# Substitutions in a nanobody modelled against TerB

Target, the Bacteroidota tellurite resistance protein TerB (possibly a single domain): MNQNYQLGLLHLVHLLIGADGIIDIRELEALCKITADEKISDEVLRFFEETKSNKSEREIYDSGLEHLQLCSDQEKLKIFALLYCLSEIDGRVHVKEIRLLLYSINSAGIGFNDVVNYAKMNPSALS

Starting nanobody: QVQLQESGGGLVQPGGSLRLSCAASGLTEDLLLLGWFRQAPGKEREFVAMIVWGSPLSDYADSVKGRFTISRDNGKNTVYLQMDSLKPEDTAVYYCAALVVLDPFEPSESDILSWGQGTQVTVSS

Predicted structure:
């Protein structure tokens, strides 16, 4: 179990879902599926919830990036593919979600087309 | 360098429709955003819609949601703005813009790489 992968994913998913201040039920269902599929333990989830409670969005983002720096390129690609799928869930995307996603992918040195192609090849995760 | 050419503006009656086109050349970034902005007389330029180049991800200003649709044709390097149910308040010069994201949370004018020259849309009876 790679905790840097799990925490990197949780930090960025939290920011993406909360970006417009509106939480869609389909996004919550997708989060639950991601948590189960990635076998993220209740212990890691509680740790994340406790550590983020007193942090700003930018502090949470910086912490997420620290975890991503310890991930492989394949782990980063998988994380961004999941975030991309999450952003497409209802066909409605807020500019804040687009901004966060695009900046993060570019900062990680991952190709955006690789993210989209990976998401297409793994349709069981999200729509 | 990114170059943008708008077309499709004109005069239309309230309730009518127009389709703007923006032809782009010199695209060198995988993560480029293309968008539409507008400037009414005596007002500042304002955001209308944006789309991620290479993806259907898009968003709109609240004032145009449900009436305007942004789309793209990557085979022609062209972005479209379909404007339906036009109102006199939509009268403006419409500009195509190419953008990058320089900060994950805060938009700024520095995000804009280039502007088109603009196309006039006039909605009047």

The site was mostly helical. The binder's CDR2 covered a largely hydrophobic patch formed by target Tyr84, Val93, Val95, Ile98, Leu102 and Phe112, with CDR1 alongside. CDR3 met target Tyr61 and Tyr103 and formed salt bridges with target Arg58 and Arg99.

All structures and binding effects reported here were computed, not measured. Residues are numbered sequentially along each chain. Each mutant was made from and compared with the running best, initially the starting nanobody.

## L33I/D103R

Our model suggested that L33I/D103R severely hindered recognition of the target. No reliable complex emerged. Binder Leu33 had touched target Leu102, and binder Asp103 had paired with target Arg58. Arginine there would face a like charge, a plausible but unisolated cause.

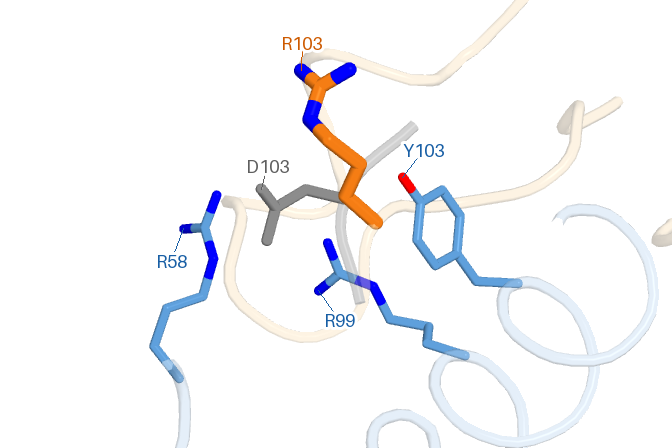
D103R beside target Arg58, Arg99 and Tyr103, with the old side chain gray, the new one orange and target residues blue. The close-ups each come from a single predicted structure, whose polar contacts are dashed; only those that persist from model to model count as bonds in the text.

## V52A/G54V/V101P

Of the running best and the V52A/G54V/V101P mutant, the better predicted binder was the mutant, which was carried forward. In the binder, Ala52 lost target Leu102 and only grazed Phe112, while Val54 settled against target Phe112 and Asn113. Binder Pro101 kept only target Arg99, and binder Leu33 gained target Ile98. New packing or a stiffer CDR3 may have outweighed the losses.

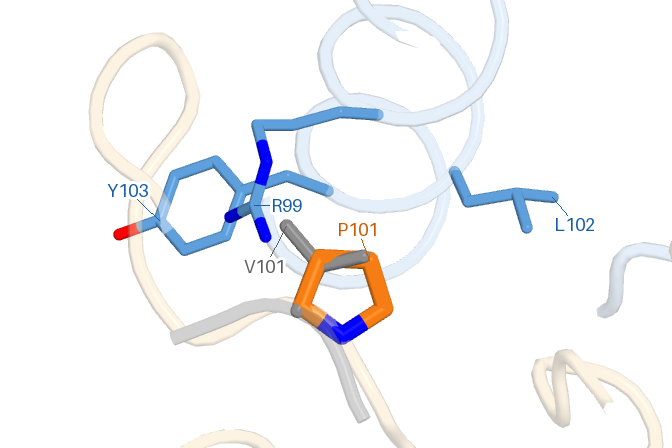
V101P beside target Arg99, Leu102 and Tyr103.

## D30L/P101L/D111R

When D30L/P101L/D111R was examined, predicted binding was greatly diminished, and the binder could not be placed confidently. Binder Asp30 had hydrogen-bonded to the backbone of target Phe112 and Asn113, which a leucine side chain cannot do. Binder Pro101 and Asp111 had engaged target Arg99, which the new arginine would probably repel.

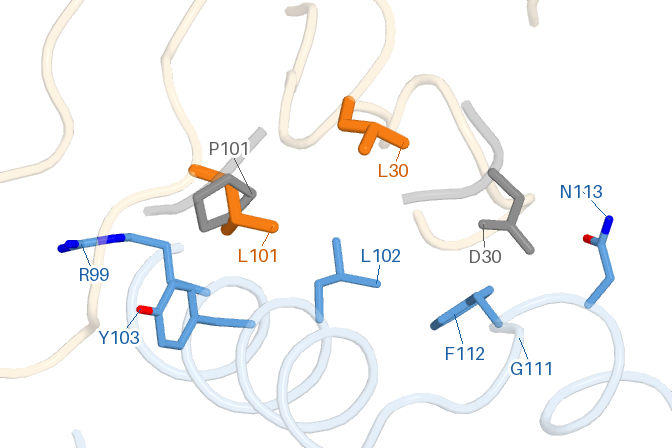
P101L and D30L beside target Arg99, Leu102, Tyr103, Phe112 and Asn113.

## D103P

The model indicated that D103P strongly impaired recognition, leaving no dependable binding mode. Binder Asp103 had made a salt bridge with target Arg58 and a backbone hydrogen bond to target Arg99. Proline, like the earlier arginine, removed the carboxylate, suggesting that the charge mattered, although it could also have distorted the loop.

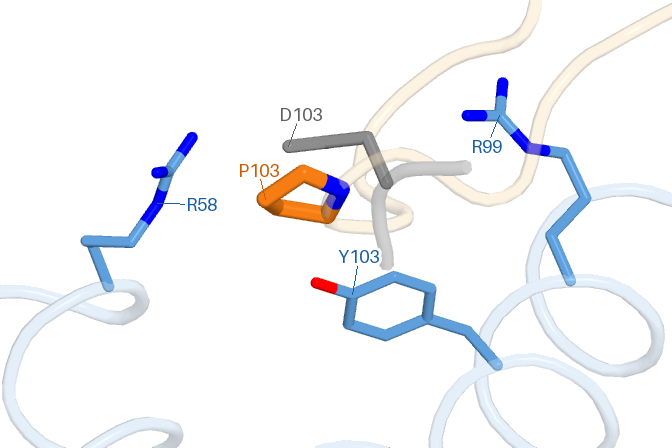
D103P beside target Arg58, Arg99 and Tyr103.

## L57Y/L102I

Between the running best and L57Y/L102I, predicted binding favored the running best by far. The mutant's orientation was uncertain. Binder Leu57 had nestled among target Tyr84, Glu88, Val93 and Ile98, where tyrosine may have been too large. Binder Leu102 had only brushed the target.

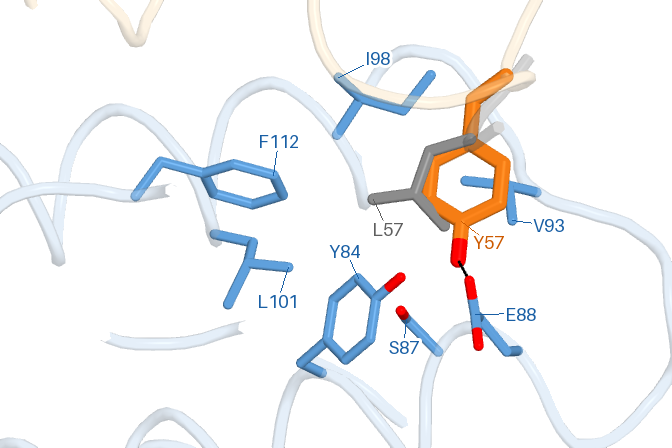
L57Y among target Tyr84, Ser87, Glu88, Val93 and Ile98.

## P104Q/S108D

With P104Q/S108D, computed binding fell sharply and no credible complex formed. Binder Pro104 had rested against target Tyr61 and Tyr103, and flexible, polar glutamine may have suited those rings poorly. Binder Ser108 had made only marginal contact with target Arg99.

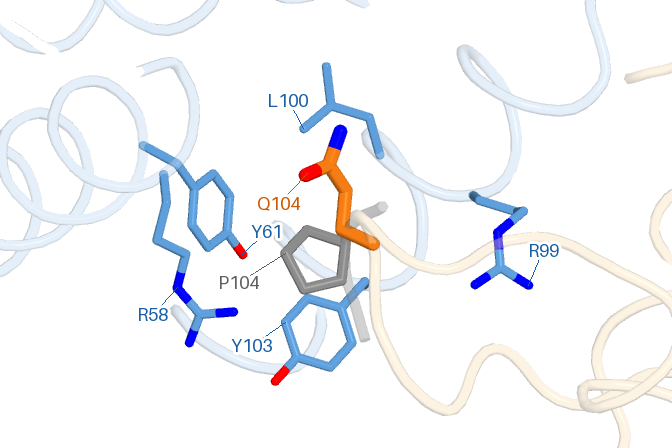
P104Q beside target Arg58, Tyr61, Arg99 and Tyr103.

## P107G

Modelling suggested that P107G hardly affected recognition, and it was not adopted. Both proline and glycine merely grazed target Arg99. Backbone hydrogen bonds from binder Asp103 and Glu106 to that arginine disappeared, so they were apparently dispensable here.

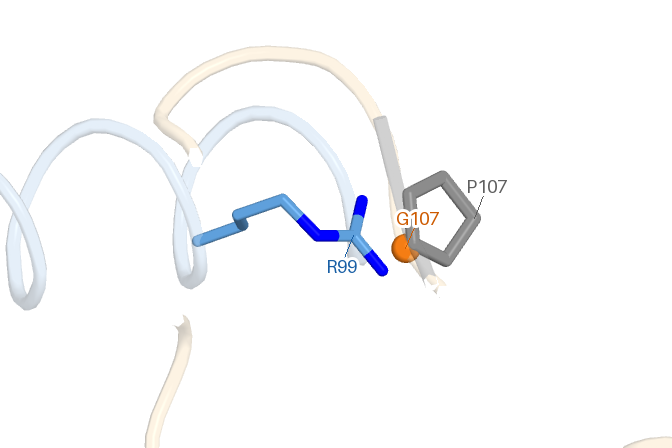
P107G beside target Arg99.

## D30F/P101S/P107W

Of the running best and D30F/P101S/P107W, the former was by far the better predicted binder. The mutant had no well-defined placement. Phenylalanine could not reproduce the side-chain hydrogen bonding of binder Asp30, and the loss of two prolines near target Arg99 may have loosened CDR3.

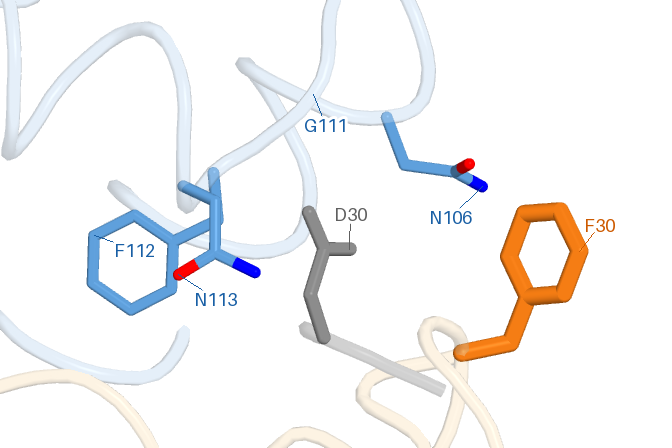
D30F, with the mutant laid onto the earlier design's pose, beside target Asn106, Gly111, Phe112 and Asn113.

## D30Y/P56L/P107W

D30Y/P56L/P107W was examined next, and predicted binding was much diminished. Binder Tyr30 lost the aspartate's hydrogen bonds and only skimmed target Asn113, while binder Leu56 lost the proline's faint contacts. Binder Trp107 reached target Val95 and Arg99, but binder Val54 and Ser55 lost target Asn113 and Tyr84, respectively. The added CDR3 packing apparently could not compensate.

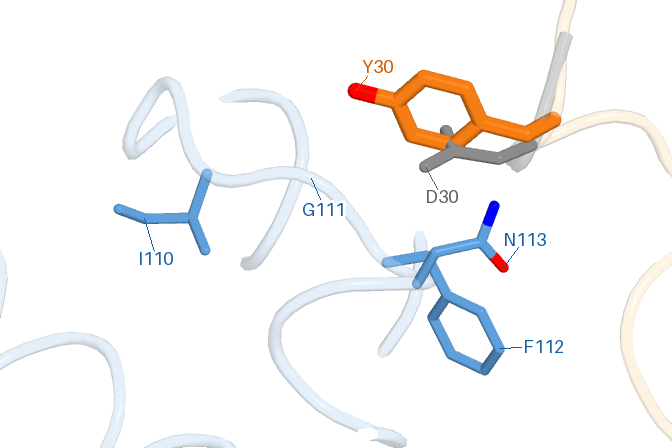
D30Y beside target Ile110, Gly111, Phe112 and Asn113.

## S58N/L102W/D111Y

Our model suggested that S58N/L102W/D111Y badly hindered recognition, and it yielded no trustworthy complex. Binder Ser58 and Leu102 had been peripheral, whereas binder Asp111 had paired with target Arg99. The lost salt bridge, or crowding by two large aromatics, may have been responsible.

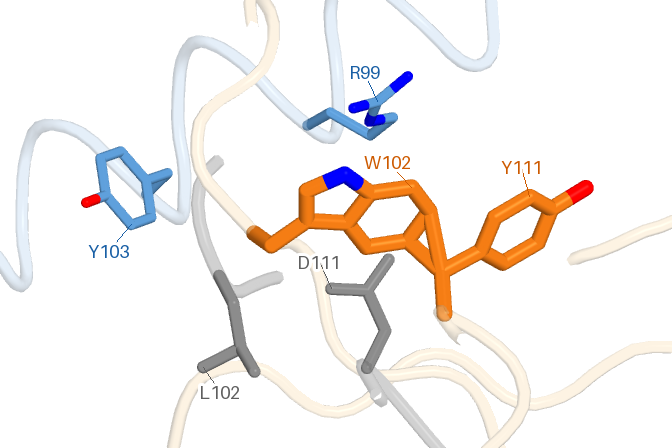
L102W and D111Y beside target Arg99 and Tyr103.

## L34I

Of the running best and L34I, the better predicted binder was the mutant, which replaced it. Neither side chain touched the target consistently. Binder Val54 lost target Asn113, and binder Lys65 no longer lay near the like-charged target Arg92. Reduced repulsion may have helped, but direct contacts did not explain the gain.

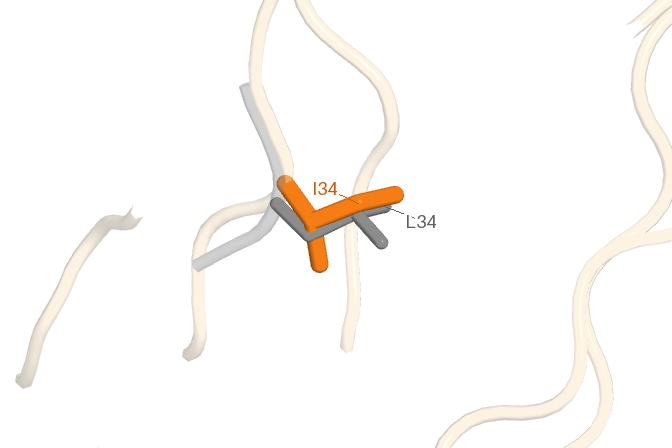
L34I, with no target residue close enough to be drawn.

## E106V

When E106V was tested, predicted binding was essentially unaffected, and the running best stood. Binder residue 106 hydrogen-bonded to target Arg99 through its backbone in both designs, which probably made the side chain unimportant.

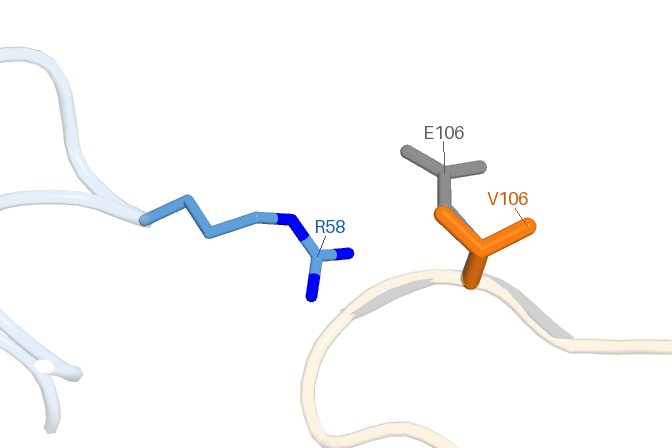
E106V near target Arg58.

## S55I

The model indicated that S55I hindered recognition. Binder Ser55 had touched target Tyr84 and Phe112. Isoleucine kept both and added target Leu102 and Val116, while binder Ala52 regained target Leu102. These added contacts did not account for the decline, though the branched side chain may have strained CDR2.

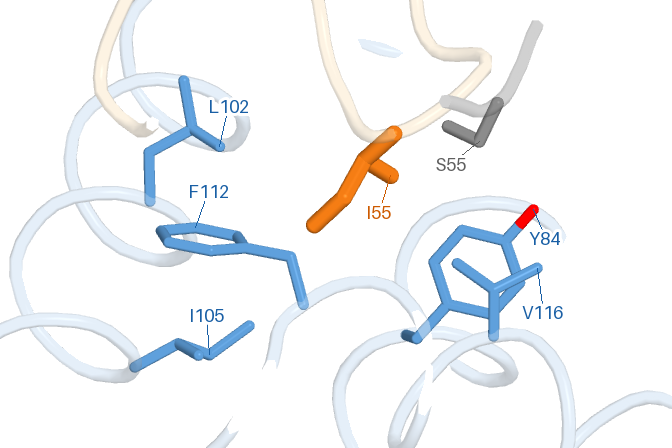
S55I among target Tyr84, Leu102, Phe112 and Val116.

## P104Y/S108P

Between the running best and P104Y/S108P, the running best was predicted to bind far better. The mutant could not be positioned reliably. Tyrosine, like glutamine earlier, removed the compact ring of binder Pro104 from target Tyr61 and Tyr103. Both mutants also replaced binder Ser108, so the cause remained ambiguous.

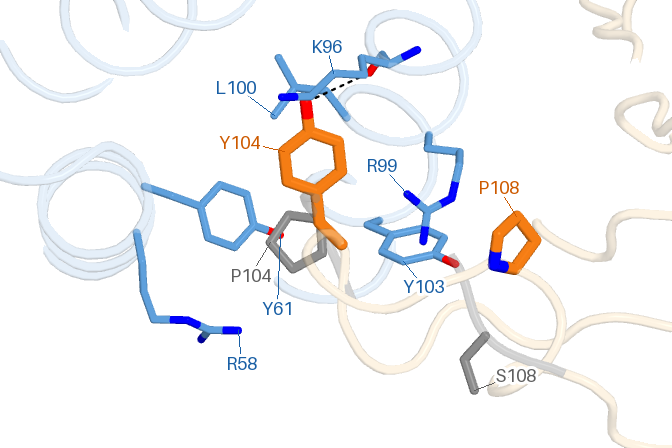
P104Y and S108P near target Arg58, Tyr61, Arg99 and Tyr103.

## E29F/L31N

With E29F/L31N, predicted binding was enhanced, and the mutant became the running best. Binder residue 29 made no persistent contact in either form. Binder Leu31 had by then lost steady contact, whereas Asn31 met target Asn106, plausibly a better polar match. Binder framework Phe47 also gained target Val95. Neither substitution was tested alone.

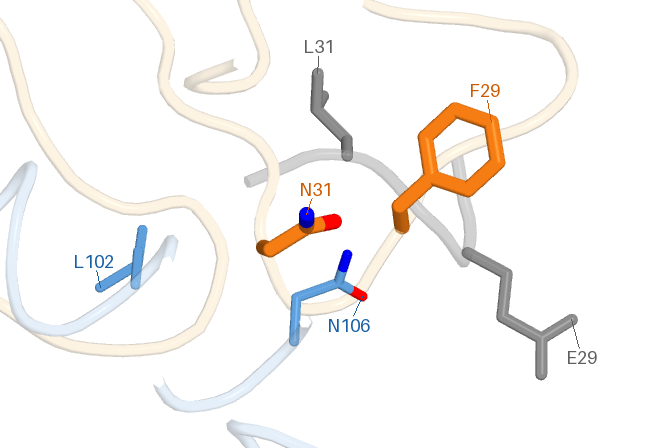
L31N and E29F, with the old binder laid onto the new pose, and target Leu102 and Asn106 drawn.

## D59N/F105W/E106K

Modelling suggested that D59N/F105W/E106K weakened recognition. Binder Asp59 had contacted target Val93, His94 and Val95, hydrogen-bonding to the Val95 backbone; asparagine made only a hydrogen bond to the Val93 backbone. Binder Trp105 added contact with target Leu100 and a hydrogen bond to target Glu57. Binder Lys106 kept its backbone bond but brought positive charge near target Arg99. That charge, or the loosened hold on target residues 93–95, may have outweighed the gains.

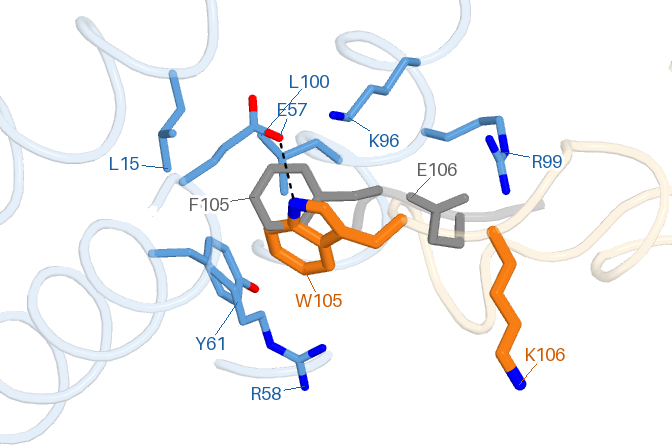
F105W and E106K near target Glu57, Arg58, Tyr61, Arg99 and Leu100.

## P107L

Of the running best and P107L, the better predicted binder was the running best. Leucine lay more fully against target Arg99 than proline had, but binder Asn31 lost target Asn106. Since glycine had been tolerated, added bulk seemed a likelier cause than lost rigidity.

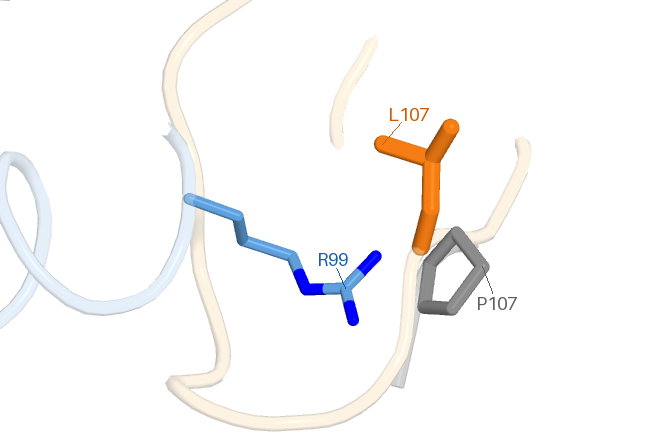
P107L beside target Arg99.

## The final design

The best design carried E29F/L31N/L34I/V52A/G54V/V101P. It was predicted to bind far better than the starting nanobody, with a confidently modelled interface.

Final sequence: QVQLQESGGGLVQPGGSLRLSCAASGLTFDNLLIGWFRQAPGKEREFVAMIAWVSPLSDYADSVKGRFTISRDNGKNTVYLQMDSLKPEDTAVYYCAALVPLDPFEPSESDILSWGQGTQVTVSS

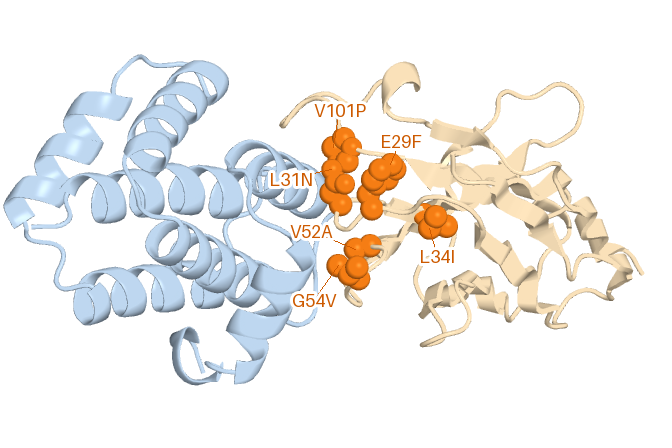
The final complex, with the target pale blue, the binder pale orange and side chains that differ from the start as orange spheres.

## What the target wants from a binder

The predictions favored an acidic CDR3, with binder Asp103 opposite target Arg58 and binder Asp111 opposite target Arg99. They also favored binder Pro104 and Phe105 against target Tyr61 and its neighbors, and binder Asp30 and Asp59 as hydrogen-bond partners for the target backbone at Asn113 and Val95. Of these positions, only 103 was changed alone.

The hydrophobic patch was best covered by nonpolar side chains at binder Leu33, Phe47, Met50, Val54 and Leu57, with a small serine at 55. Binder Ala52, Pro101, Asn31 and Phe29 arrived in favorable combinations, and Ile34 appeared to help indirectly. Binder position 106 tolerated valine, and 107 tolerated glycine.

The predictions argued against removing the interface aspartates, placing positive charge near the target arginines, or adding bulk at binder positions 55 and 107, and possibly 57 and 104. Additional contacts did not by themselves improve predicted binding.